The target was 4'-phosphopantetheinyl transferase from Alkalibaculum bacchi.

Target sequence: MIYRYLLPNIAEKLGARQYHLLGEKLLSLALYEEKGIVYEREDIVKNQWGKPRLKKHLHIHYNITHSNNLLMCAIADVDVGIDVEKIREFNYCAALKVCSGDELYCINNGADKDRAFFKYWTLKESYVKAIGTGISYSMKEVNFIIESNEKIYCNKSNCSFRIIEDSKDYIAAICLINY

Starting nanobody (VHH), numbered sequentially rather than by an antibody scheme: QVQLVESGGGLVQAGDSLRLSCAASGRTFSTSLAGWFRQALGKEREFVAVISRRGNRTYYTDSVKGRFTISRDNAKNTVYLQMNSLKPEDTAVYYCARFEIEPSPSEDERIIYAYWGQGTQVTVSS

A model of the two together, with the target as the first chain:
């Protein structure tokens, strides 16, 4: 289940701490609506890289992301990662650090280079968030061939990917991992 | 046209109560989450309370727990904030918000659009 919260004017008025707090409350309501779960702050446990889980409901996986006016929650039965980015002028130095040579070629030869970069970026971030290792994982080691937003090939096994947002302003990707 | 209009603000003394109302027009919000936010002078806007579409789940920021109650009347398309035991720190402009479920092409997706009110002033004197 994917929840998209389009939050114009709310996100622009909130500070980062208050936006994060709102996201946690919206996730709590989404978990109640989808799974009938009511939980307390004490029921949240985190791995060594900060990925949260519900200790009383370890079969439920969730991940949250936001960028500017778009907040997204994913709820799944398997490891899940979700990432959203507002499309902007991409940083080529960042692309050199995280993209393979083939991915860079696709970005540099695309009609919309910024959009292409953020497709690869959100795919890579969604994978890192799904495996739950945080910044300790090299994003250059996960690589993609993008045929369409629904048809994406990855060099990692047991993973599925989609581009779930490809609007004027945003790119978002989701990763599901079935071990 | 969708409009959210807050009312019920005013000047009160510490310890008093106020009830804010948020009336919606232009569409029915019976399927929406609803919330209250506030902004004190010189501060960032903060989350106060949120209520589920059926009114059976509520969440509050820590500073108002036990004093404030969010509720809704879906027949009147209205959301309320009952504010008891008011403190000078509660002085702010109070904004309501509605988080409406929009049509989605897939059963595994939910699209929620936020609507924002104009605000009502609450001033609590010591």

All structures and binding outcomes described here came from computation, not from experiment.

Trial 1 changed F to G at position 99, in CDR3 of the starting design, which served as the initial reference. F99 had rested against target L7. Predicted binding was much weaker, and the variant could not be placed reliably on the target. Removing the ring probably cost hydrophobic contact and loosened the base of the loop.

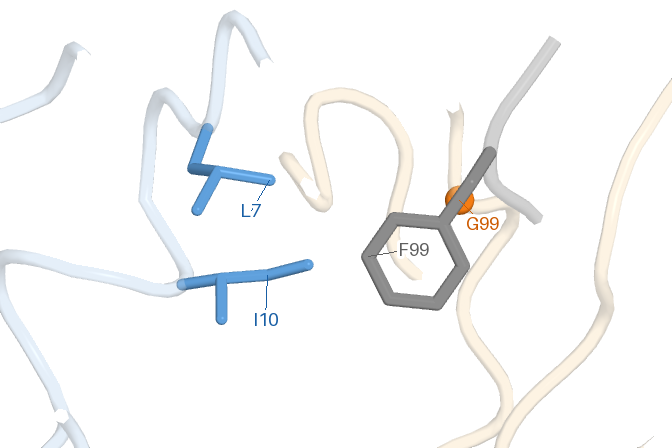
F to G at position 99, overlaid on the reference pose near target L7 and I10, with the old side chain gray, the new residue orange and target residues blue. The close-ups each come from a single predicted structure, whose polar contacts are dashed; the text counts only contacts that most of the models share.

Trial 2 changed Y to H at position 113, where the CDR3 tyrosine lay against target L6 and P8. The modelled interaction was essentially unchanged, and the reference was kept. H113 only grazed L6, suggesting that the full tyrosine contact was dispensable when another ring took its place.

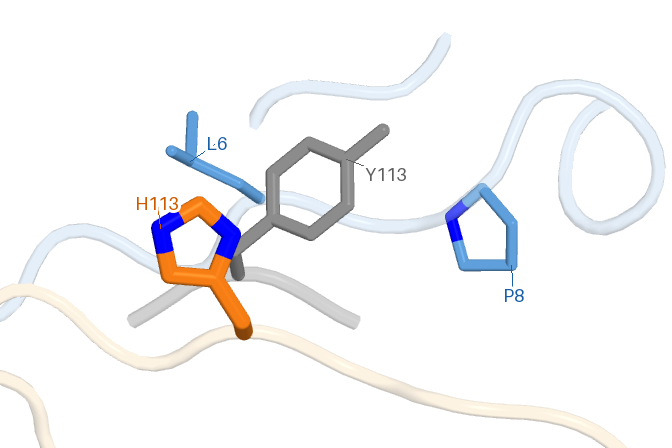
Y to H at position 113, with target L6 and P8.

Trial 3 returned to the phenylalanine contacting target L7, with F to H at position 99. This mutation was predicted to weaken binding greatly, and no dependable pose emerged. Taken with the glycine result, this suggested that the site needed hydrophobic bulk, which a smaller, polar ring could not supply.

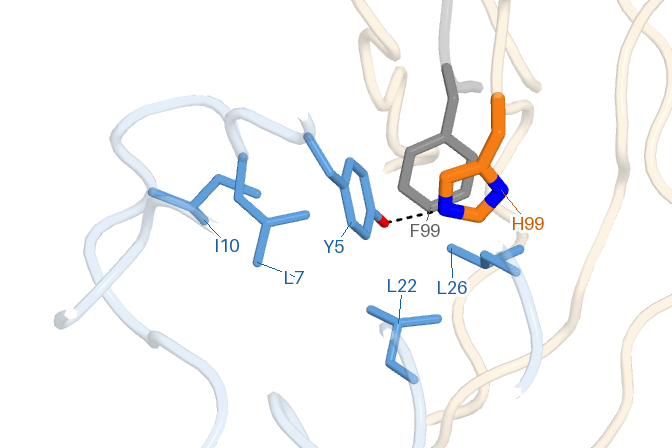
F to H at position 99, with target Y5, L7, I10, L22 and L26.

In trial 4, the mutation was D to L at position 108, a CDR3 residue whose backbone hydrogen-bonded to that of target I2. The modelled interaction got weaker, and the binder's placement became uncertain. A backbone contact did not explain this side-chain preference, although aspartate may have suited the loop's shape or solvent exposure better.

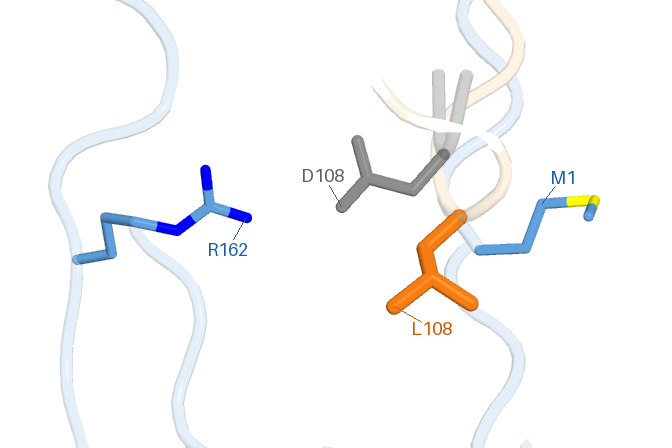
D to L at position 108, with target M1 and R162.

Trial 5 tested Y to S at position 113, again replacing the ring beside target L6 and P8. The mutation was expected to hurt binding, and it gave no trustworthy complex. Since histidine had been tolerated, serine was perhaps too small to cover this patch or support the loop.

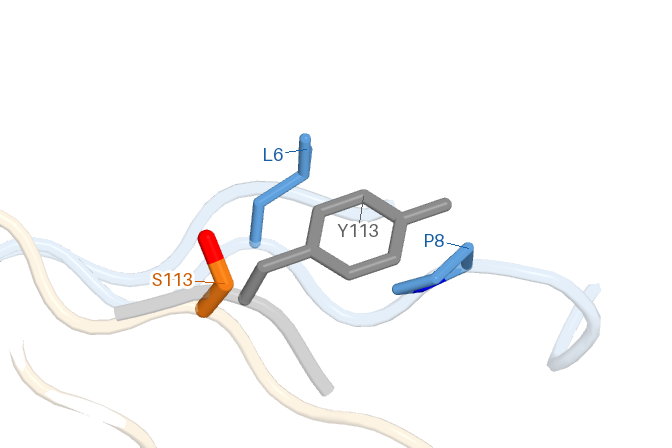
Y to S at position 113, with target L6 and P8.

Trial 6 changed R to Y at position 110 in CDR3. The arginine had touched target M1 and Y3, paired with the backbone of I2 and R4, and formed a salt bridge with E34. Predicted binding was weaker. No reliable pose was available to inspect, but losing the positive charge near an acidic target residue was a plausible cause.

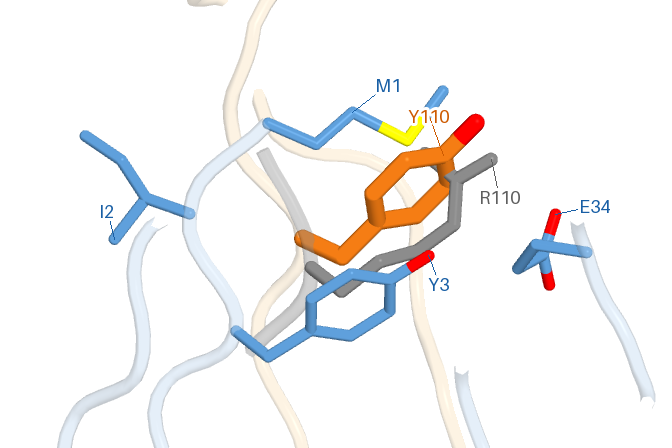
R to Y at position 110, with target M1, I2, Y3 and E34.

Trial 7 introduced N to D at position 56 in CDR2, where asparagine hydrogen-bonded to target Y32. The mutation was predicted to strengthen binding, and the variant became the reference. D56 retained a hydrogen bond and also settled against Y32. A carboxylate is a good acceptor for a tyrosine hydroxyl, which may have tightened the contact.

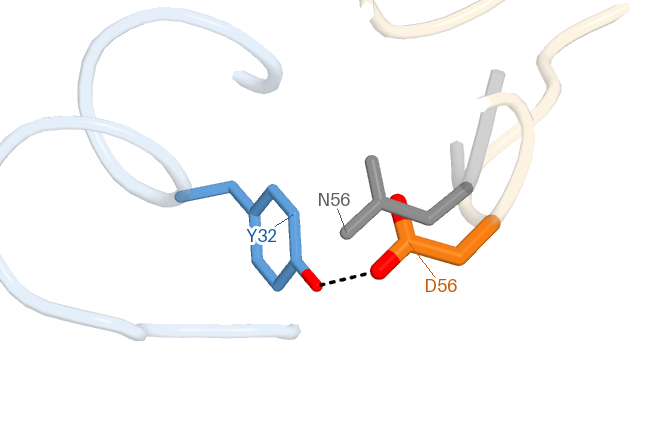
N to D at position 56, with target Y32.

Trial 8 changed I to Y at position 112 in CDR3. The isoleucine had contacted target Y3 and Y5 while its backbone paired with that of R4 and L6. The modelled interaction got much stronger, and the mutation joined D56 in the reference. Y112 preserved those contacts and added a hydrogen bond to target E33, and binder I111 gained contact with target R4. Tyrosine probably suited the site by offering both a ring for its aromatic neighbours and a hydroxyl for the glutamate.

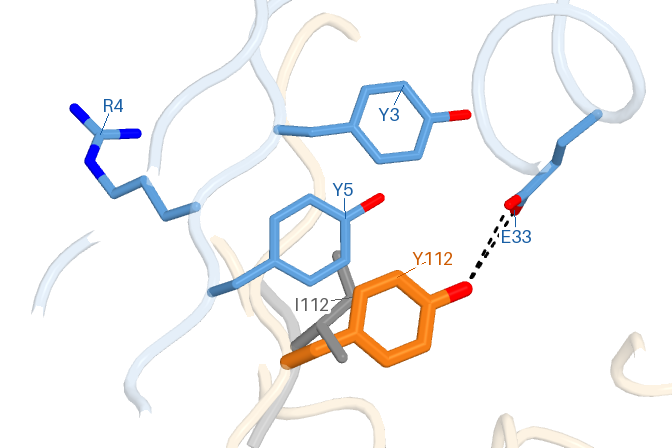
I to Y at position 112, with target Y3, R4, Y5 and E33.

In trial 9, R to V at position 57 replaced a CDR2 arginine lying against target L29, Y32 and V38. This was expected to help binding, and V57 was carried forward. Valine touched the same residues, and a compact, uncharged side chain likely matched this mostly hydrophobic patch better. Elsewhere, binder W116 gained contact with target K13, binder R45 lost a backbone hydrogen bond to K13, and binder R110 no longer touched target M1.

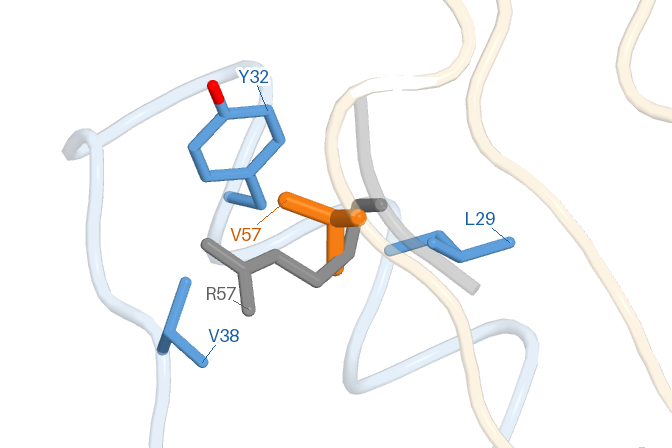
R to V at position 57, with target L29, Y32 and V38.

Trial 10 tested L to I at position 33, a CDR1 residue touching target L29. Predicted binding stayed about level, so the reference kept leucine. I33 still met L29, suggesting that either aliphatic shape could serve. Binder R45 regained its backbone bond to target K13, while binder R110 lost a salt bridge it had by then formed with target E33.

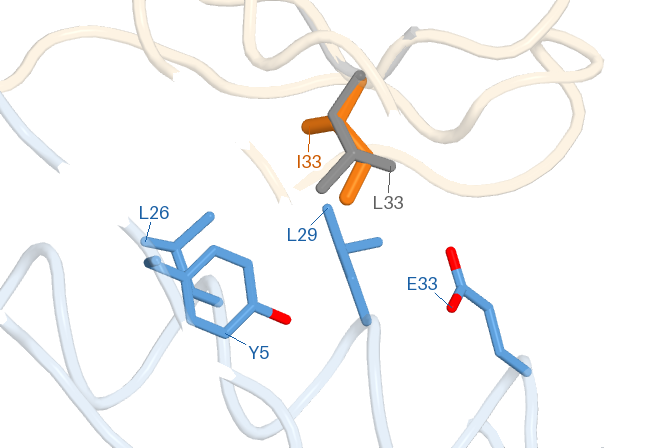
L to I at position 33, with target Y5, L26, L29 and E33.

Trial 11 made the reversion Y to I at position 112, where tyrosine contacted target Y3 and Y5 and hydrogen-bonded to E33. The modelled interaction got weaker, and Y112 stayed. Isoleucine maintained the backbone pairing and the contacts with both target rings but could not bond to E33, consistent with a role for the hydroxyl. Binder R110 also lost its bridge to E33 while regaining target M1, and binder I111 and W116 lost contact with target R4 and K13, respectively.

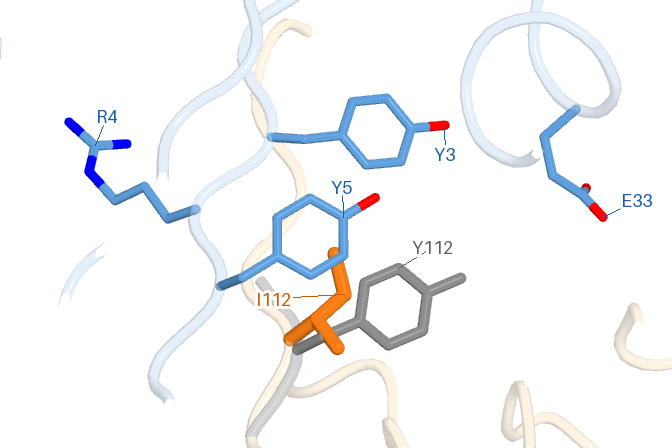
Y to I at position 112, with target Y3, R4, Y5 and E33.

Trial 12 changed V to Y at position 57, within the patch formed by target L29, Y32 and V38. Predicted binding was far weaker. Y57 reached the same residues, but binder L33 and Y59 both lost contact with L29, and binder R110 shifted from target E33 to E34 and M1. The large ring probably crowded its neighbours, in keeping with valine's advantage over arginine.

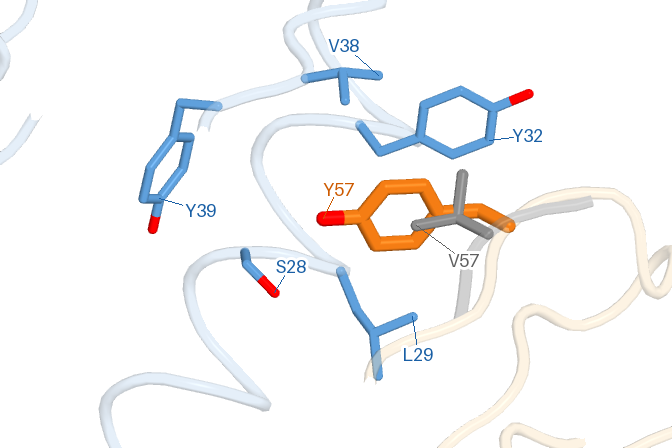
V to Y at position 57, with target S28, L29, Y32, V38 and Y39.

In trial 13, Y to L at position 112 replaced the tyrosine engaging target Y3, Y5 and E33. The mutation was predicted to weaken binding sharply. Leucine kept the ring contacts and backbone pairing, but neither it nor binder R110 bonded to E33. Binder F37 and R45 also parted from target L14. New contacts from binder R45 to target I10, D108 to target R162 and R110 to target M1 apparently did not compensate. The disturbed framework contacts may explain why leucine fared worse than isoleucine.

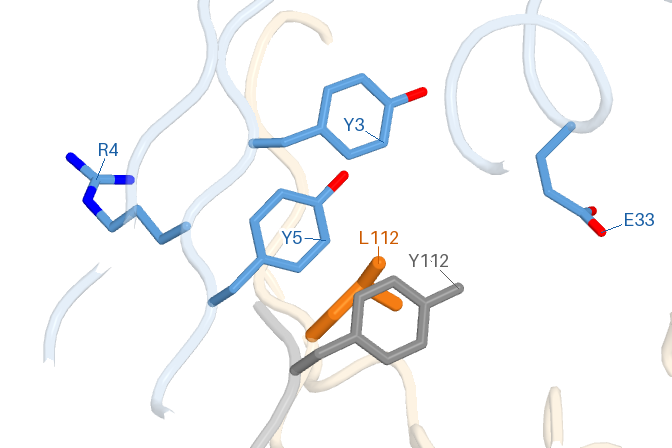
Y to L at position 112, with target Y3, R4, Y5 and E33.

Trial 14 changed R to S at position 54, a CDR2 residue that only brushed target Y32. There was no appreciable change in predicted binding, and the reference stood. S54 made no persistent target contact, so the position seemed peripheral.

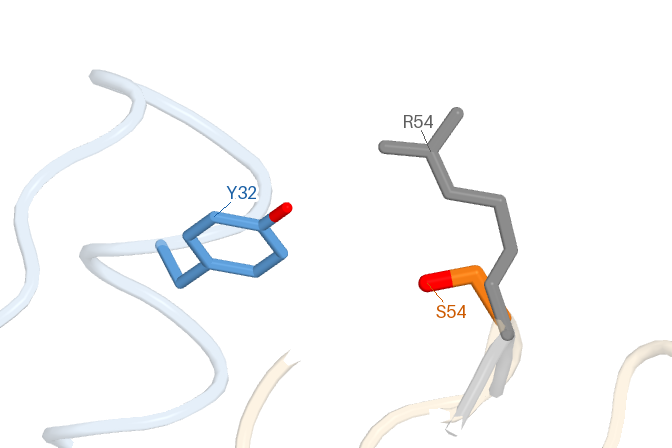
R to S at position 54, with target Y32.

Trial 15 tested Y to D at position 112, where the ring met target Y3 and Y5 and the hydroxyl met E33. The mutation was expected to hurt binding severely, and the model found no convincing pose. Aspartate presumably gave up the hydrophobic contact while bringing a negative charge near E33.

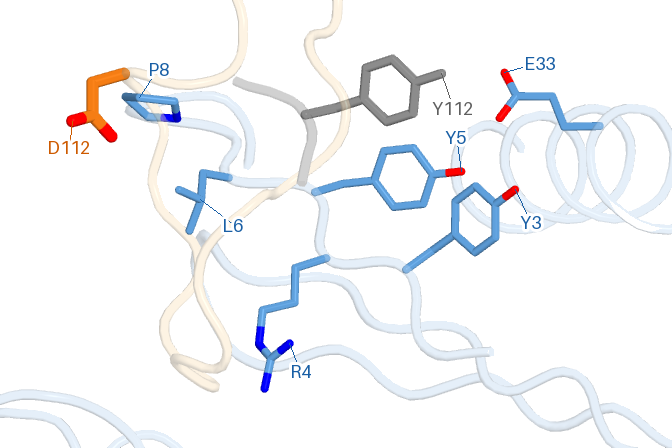
Y to D at position 112, overlaid on the reference pose, with target Y3, R4, Y5, L6, P8 and E33.

The best design combined N to D at position 56, R to V at position 57 and I to Y at position 112. Its interface was modelled with confidence, and its predicted binding was much stronger than that of the starting nanobody.

Final sequence: QVQLVESGGGLVQAGDSLRLSCAASGRTFSTSLAGWFRQALGKEREFVAVISRRGDVTYYTDSVKGRFTISRDNAKNTVYLQMNSLKPEDTAVYYCARFEIEPSPSEDERIYYAYWGQGTQVTVSS

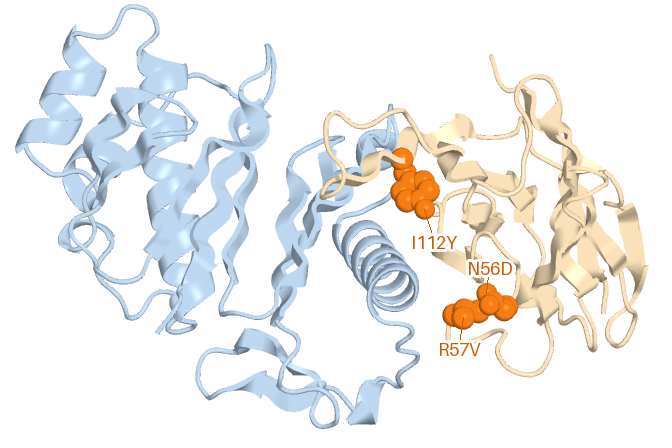
The whole final complex, with the target pale blue, the binder pale orange and the side chains that differ from the start as orange spheres.

Overall, the predictions favored a CDR3 that paired its backbone with the target strand at I2, R4 and L6. The preferred side chains were a hydrophobic ring at 99, aspartate over leucine at 108, arginine at 110 near the target's glutamates, a ring at 113, and especially tyrosine at 112, which reached target Y3, Y5 and E33 together. In CDR2, they favored aspartate at 56 beside target Y32 and a small hydrophobic residue at 57, leaving room for binder L33 and Y59 against target L29. Framework residues, including F37, R45, F47, D62 and W116, also contacted the target but were not varied. Isoleucine at 33 and serine at 54 made little difference. The predictions disfavored glycine or histidine at 99, a bulky ring at 57, tyrosine at 110, serine at 113, and aliphatic or acidic residues at 112.